# A helical minibinder against a DUF523 domain-containing protein

An arginine on a target helix marks this site on a DUF523 domain-containing protein from Eubacteriales, next to a nonpolar stretch of strand and a loop bearing a glutamate. The binder is an 87-residue miniprotein that meets this surface with its helices 1 and 3. All structures and outcomes here are computed predictions, plausible but unverified by experiment.

Target sequence: MRPVWLVSACLLGERCRYDGGHCYDPAVEELKKRADVVPVCPETLGGLEAPRAPSEIVGGTGADVWNGTAKVLDAEGRDRTQAFLTGAKKAMEICKRCGAHSALVKSNSPSCGYGTIYDGSFGDTKRGGNGVFTQLLLDRGVRVVCDGDAAVRR

Starting binder: NQEEEEVDEVIRKMLKLIREMEEKVRELKEKGESPDEVVEEYIEKFEKLIKIIEKILKKSKDKDLIDVLEYLLRILNFEIKMLKKLQ

Predicted structure:
Amino acid sequence: MRPVWLVSACLLGERCRYDGGHCYDPAVEELKKRADVVPVCPETLGGLEAPRAPSEIVGGTGADVWNGTAKVLDAEGRDRTQAFLTGAKKAMEICKRCGAHSALVKSNSPSCGYGTIYDGSFGDTKRGGNGVFTQLLLDRGVRVVCDGDAAVRR
Amino acid sequence: NQEEEEVDEVIRKMLKLIREMEEKVRELKEKGESPDEVVEEYIEKFEKLIKIIEKILKKSKDKDLIDVLEYLLRILNFEIKMLKKLQ
């Protein structure tokens, strides 16, 4: 059976990033040779526009957002926590219905970051941890690979 | 349940159509040939699938399945947009 992967939509060329751009990654073309890919953008699934003010997790990591001890704020101070949680839940339902067991996610993103995220200072500094959607994927047993990771080739 | 099976079948059809379209486009690019006939063929197929999804949406009451179906429409519209750029 051909595997299905979720892929952060901006890596497939969709203009859904906070700056209105994309971050197309040519590694997706190699992935498409061996898997069906399904784009997801949790932030726009949660109702956020492109473009929009950039967001960071404040007070912790994606796990802490799920636990209620951290928030997602945008650079203008708006609370985006509910949009991020709603978008992650919608993206997870897509994951389930598509039968995906692996995901290729955009690095450092407050939704999709894996292992490293911006630290909530809006000062271009990072902390260890996962984005809101990535944490949900991991909690549900989905294999997560980051853009630029050699594991994409496996 | 029957609605979940319908949605799962639509997803499988969509993924198959996208894969077939991408294989054909890749082959034409390697040959240096016009993609116009493939573009027209697959836009028509994606539009037919959009109509099927819209019909399911009219009768669906399951919020989670509605969210999935609406997102499939977004995927299909993105694919149509990208195909039109090849012309």

Each step makes replacements in the running best, which is initially the starting binder.

## The central faces of helices 1 and 3

Step 1 is I11Y/R19M/V68F. Ile11 rests on target Arg97 and Cys98, Arg19 pairs with target Asp36 near Arg2, and Val68 lies against target Glu93, Ile94 and Arg97. The predicted interface is far worse than that of the running best. The model finds no reliable placement for the binder, so new contacts cannot be read. Two aromatic rings may crowd the target helix, and methionine cannot keep the salt bridge.

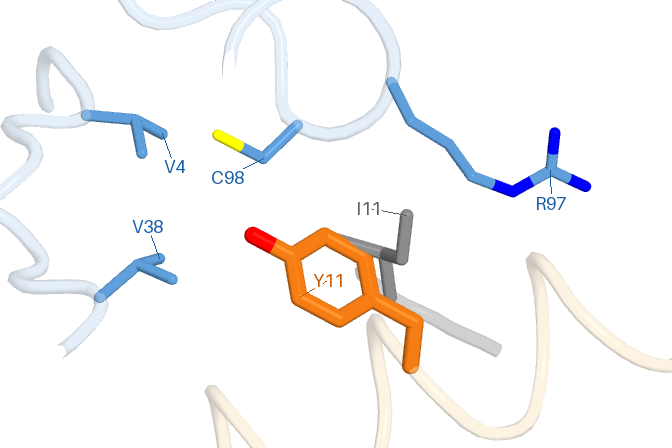
I11Y near target Val4, Val38, Arg97 and Cys98, with the old side chain gray, the new one orange and target residues blue. Here and below, any dashes link polar atoms that lie close in one sampled model; the description keeps to bonds found in a majority of the models.

Step 2, I11A/L15V/Y71L, changes Ile11 again, along with Leu15, which touches target Asp36, and Tyr71, which hydrogen-bonds to the backbone of target Pro39 and Val40 and packs against both, as well as Leu45 and Ile94. Predicted affinity falls sharply. Ala11 keeps only target Arg97, Val15 meets Asp36 and Cys98, and Leu71 retains only Leu45 and Ile94. Leucine has no side-chain donor for the strand backbone, a plausible but unisolated cause.

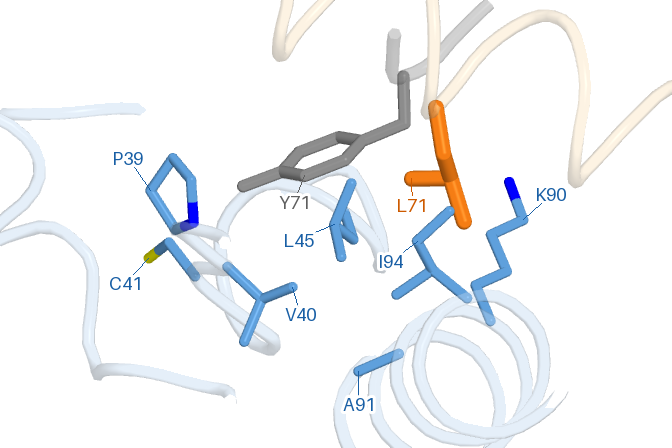
Y71L beside target Pro39, Val40, Leu45 and Ile94.

Step 3 is L15A/L65F/D67F. Besides Leu15, it alters Leu65, which grazes target Arg97, and Asp67, which lies against target Lys90. With these installed, the binder is expected to prove far inferior. No dependable bound arrangement emerges. Lost packing at position 15 or added bulk beside the target's charged helix could be responsible.

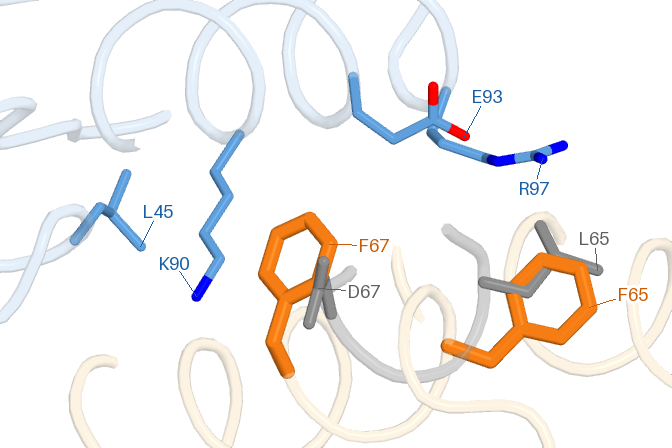
D67F and L65F near target Leu45, Lys90, Glu93 and Arg97.

## The target's Glu14 loop and the charged rim

Step 4 is R74H alone. Arg74 forms a salt bridge with target Glu14 and a hydrogen bond to target Thr44. The variant is predicted to be a stronger hit and becomes the running best. His74 hydrogen-bonds to Glu14 and packs against it, while binder Tyr71 loses its bond to the target's Val40 backbone. A compact polar ring may fit this loop better than a long, flexible cation.

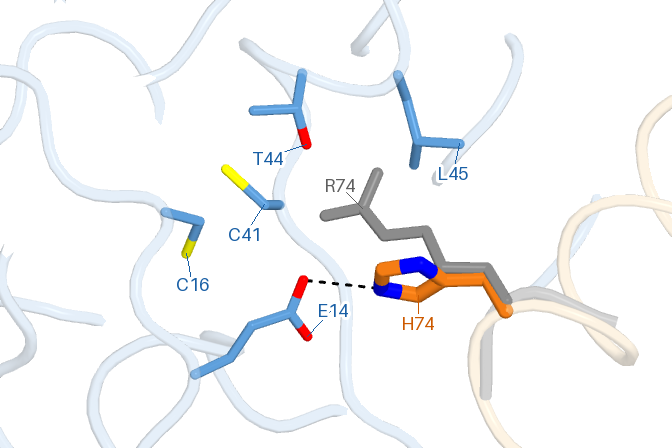
R74H beside target Glu14, Cys16 and Thr44.

Step 5, E4R/E22Y/H74A, replaces that histidine and two glutamates: Glu4, paired with target Arg97, and Glu22, paired with target Lys32. The modelled interface is worse than that of the running best. Arg4 puts like charge near Arg97, Tyr22 touches Lys32 without a salt bridge, and Ala74 makes no lasting contact. Three polar interactions disappear together, so their costs cannot be separated.

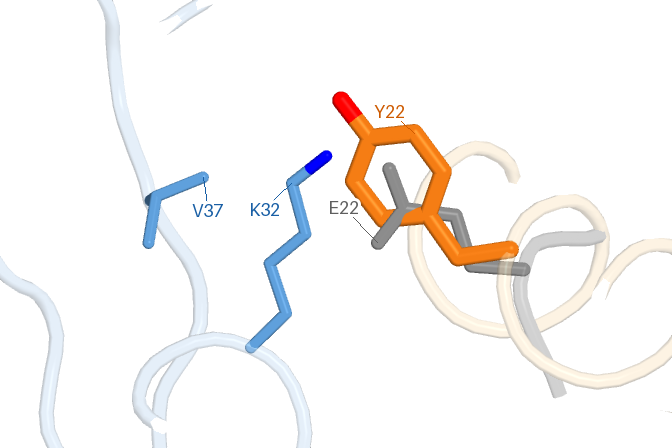
E22Y beside target Lys32 and Val37.

Step 6 is E4R/R26L/F78W. Glu4 is reversed in charge again, Arg26 touches target Lys33, and Phe78 covers target Gly13 and Glu14. Predicted affinity holds about level, and the running best stays. Arg4 again lies near Arg97, Leu26 loses contact, and Trp78 keeps Glu14. Binder Leu15 gains target Val4 and Val38, and Val68 gains Ile94. Either that packing compensates, or the loss in step 5 comes mainly from positions 22 and 74.

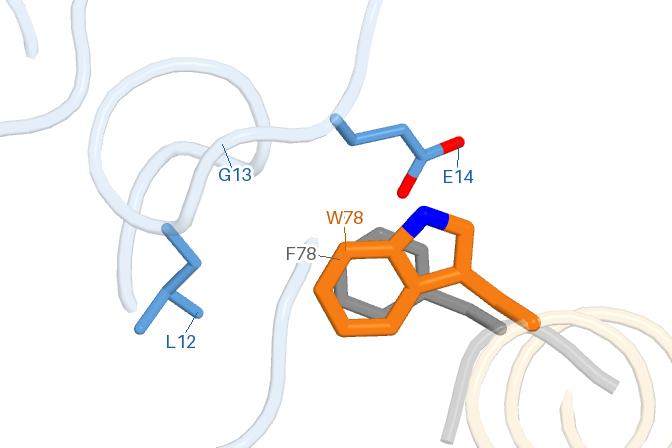
F78W beside target Leu12, Gly13 and Glu14.

Step 7, E4Q/D8G/L15I, alters both acids that pair with target Arg97, as well as Leu15 over target Asp36. The resulting binder is expected to be markedly inferior. Gln4 merely packs against Arg97 and Gly8 hardly reaches it, although Ile15 meets target Val4, Asp36 and Val38. Losing both salt bridges is a likely cause, and glycine may also weaken the helix.

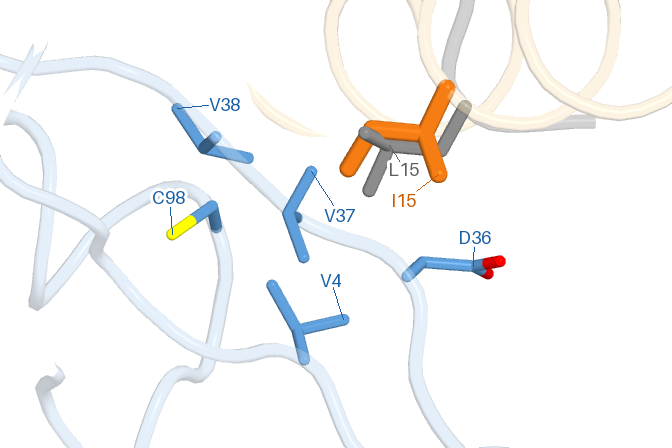
L15I among target Val4, Asp36, Val37, Val38 and Cys98.

Step 8 is R26Q/D64N/F78H. Arg26 and Phe78 sit as before, and Asp64 lies against the like-charged target Glu93. This variant is a comparable hit in the prediction and is not kept. Gln26 has no stable partner, Asn64 still touches Glu93, and His78 stays on target Glu14. Relieving the charge clash brings no evident net gain, and position 78 seems to accept various rings.

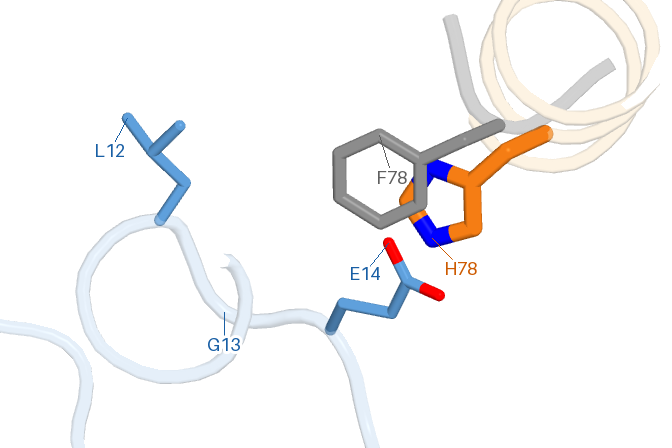
F78H beside target Leu12, Gly13 and Glu14.

Step 9, E4Y/R19L/I75L, changes Glu4 at target Arg97, Arg19 at target Asp36 and Arg2, and Ile75 on target Pro39. The computed interface is much worse than that of the running best. Tyr4, Leu19 and Leu75 touch Arg97, Arg2 and Pro39, respectively, but both salt bridges are gone, and binder Tyr71 loses target Leu45. Since step 6 tolerates losing Glu4, suspicion falls more on positions 19 and 75.

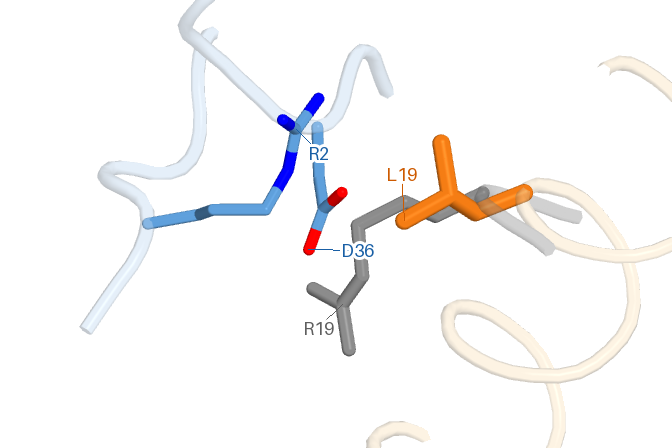
R19L beside target Arg2 and Asp36.

## The target's Arg97 helix and the binder's N terminus

Step 10 is L65Q, at the leucine that only brushes target Arg97. Predicted affinity is essentially unchanged, and the replacement is not retained. Gln65 hydrogen-bonds to Arg97, and binder Glu4 gains a backbone hydrogen bond with it, while binder Asp64 and Asp67 lose their packing on target Glu93 and Lys90. These gains and losses may cancel.

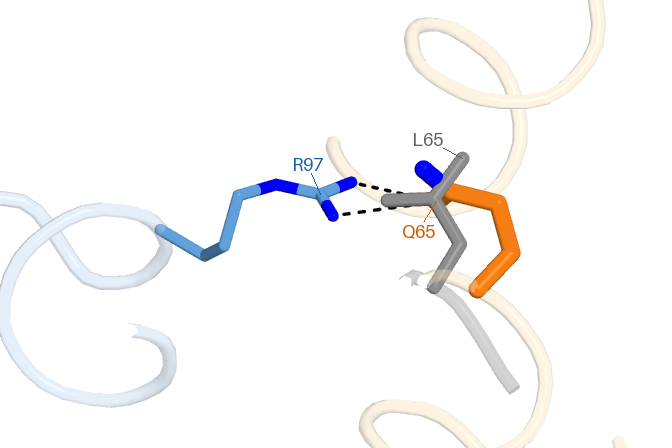
L65Q beside target Arg97.

Step 11, N1S, changes a terminal asparagine with no persistent target contact. With serine installed, the binder is expected to prove equivalent, so the running best stands. Ser1 likewise has no steady partner, which probably explains the indifference.

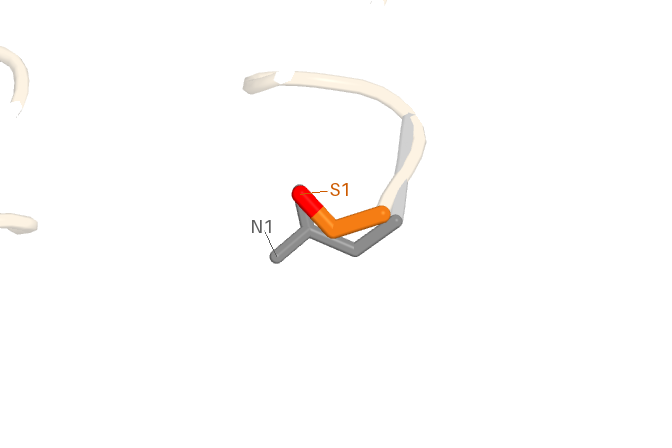
N1S, with no target residue close enough to draw.

Step 12 is V68W alone, where the valine sits against target Glu93 and Arg97. The variant is predicted to be a far weaker hit. Trp68 touches the same residues, but binder Ile11 loses target Cys98, Asp64 leaves target Glu93, and Lys85 approaches the like-charged target Arg15. The large ring probably pushes the binder out of position, which would also fit the phenylalanine in step 1.

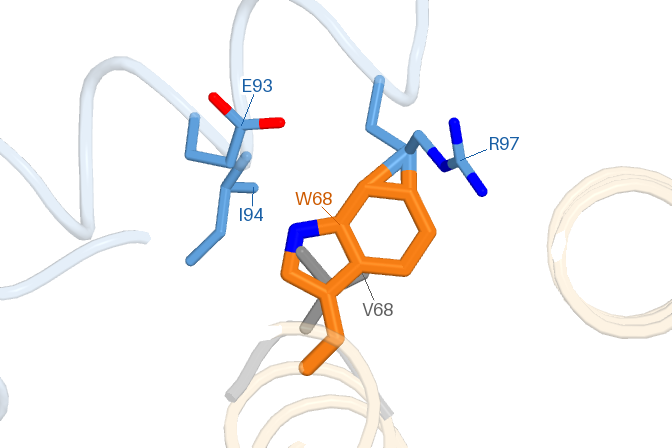
V68W against target Glu93, Ile94 and Arg97.

## The target's Pro39 strand and the flanks of helix 1

Step 13 is I11A/Y71H/I75V. Ile11 contacts target Arg97 and Cys98, Tyr71 bonds to the target's Pro39 backbone and packs from Pro39 and Val40 to Leu45 and Ile94, and Ile75 rests on Pro39. The predicted interface is better, making this the running best. His71 keeps the hydrogen bond and the Val40, Leu45 and Ile94 contacts, Val75 stays on Pro39, and Ala11 only skims its former partners. Binder Leu15 gains target Val4 and Val38, and Leu65 settles on Arg97. Smaller side chains may let the helices seat better. Ala11 also appears in step 2, so it is unlikely to explain that loss alone.

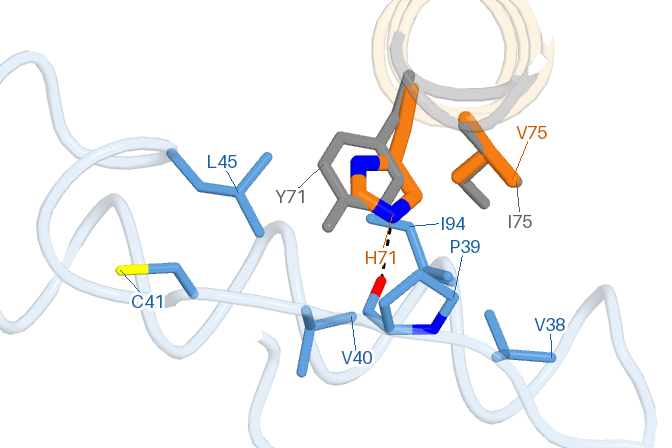
Y71H and I75V beside target Val38, Pro39, Val40, Leu45 and Ile94.

Step 14, E4S/E22I/H71Y, returns His71 on the target strand to tyrosine and replaces the glutamates paired with target Arg97 and Lys32. As a result, modelled affinity decreases. Ser4 scarcely reaches Arg97, and Ile22 loses contact. Tyr71 bonds to the Pro39 backbone and adds target Val38 but lacks Leu45, while binder His74, Val75 and Phe78 lose their packing. The larger ring may displace helix 3, though the missing salt bridges could also account for the decline.

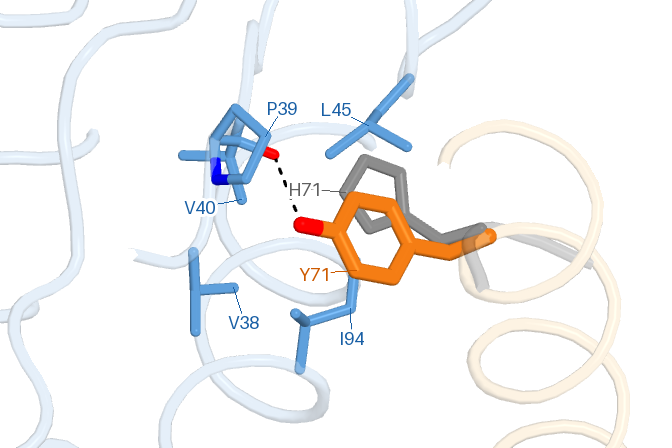
H71Y beside target Val38, Pro39, Val40, Leu45 and Ile94.

Step 15 is E6L/D8E/K63Q. Glu6 has no regular partner, Asp8 pairs with target Arg97, and Lys63 lies near the like-charged target Lys90. With these installed, the binder is expected to be about equivalent, and they are not kept. Glu8 preserves the salt bridge and adds packing, while Leu6 and Gln63 make no sustained contact. The repulsion at Lys90 goes, but so does its salt bridge with binder Asp67, possibly offsetting any benefit.

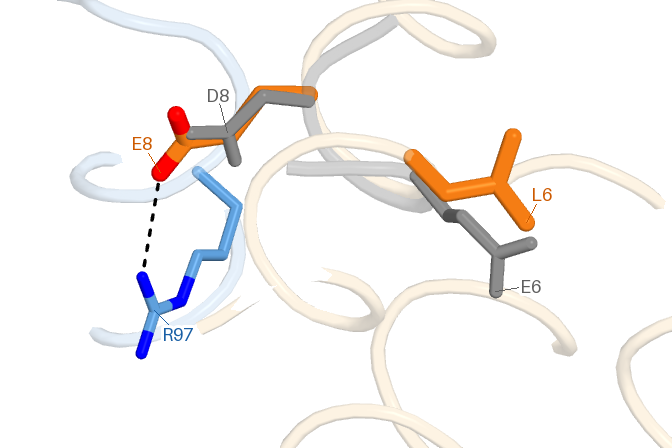
D8E and E6L, shown with target Arg97.

## The interface as a whole

The best design overall comes from step 13 and carries I11A/Y71H/R74H/I75V. It is predicted to bind better than the starting binder, with a confidently modelled interface.

Final binder: NQEEEEVDEVARKMLKLIREMEEKVRELKEKGESPDEVVEEYIEKFEKLIKIIEKILKKSKDKDLIDVLEHLLHVLNFEIKMLKKLQ

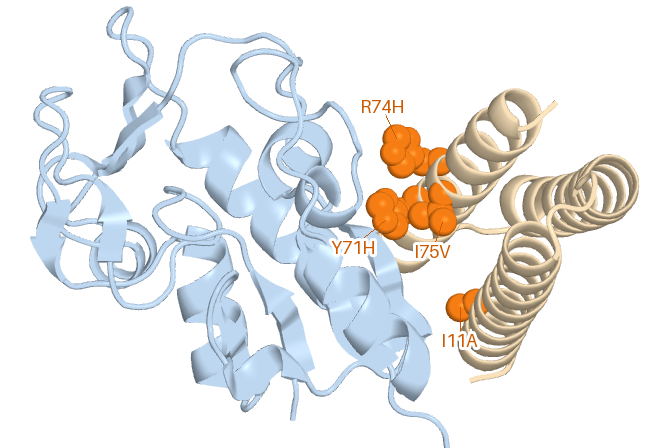
The final complex, with the target pale blue, the binder pale orange and side chains that differ from the start as orange spheres.

The predictions favor modest side chains along helix 3: valine at 68 against the target helix, histidine at 74 on target Glu14, and a ring at 71 that can hydrogen-bond to the target's Pro39 backbone. Histidine at 71 does best, though only as part of a set with Ala11 and Val75. Leu15 covers target Val4 and Val38, and every variant that replaces it fares much worse, always alongside other replacements.

Around this core, the models favor complementary charges: an acid at 8 for target Arg97, supported by the more dispensable Glu4, with Arg19 for target Asp36 and Glu22 for target Lys32. These preferences rest on combined replacements. Positions 1, 6, 26, 63, 64 and 78 tolerate the changes tried, and 65 accepts glutamine. The clearest thing to avoid is a bulky aromatic at 68, and the predictions also argue against a purely aliphatic residue at 71 or removing several salt bridges at once.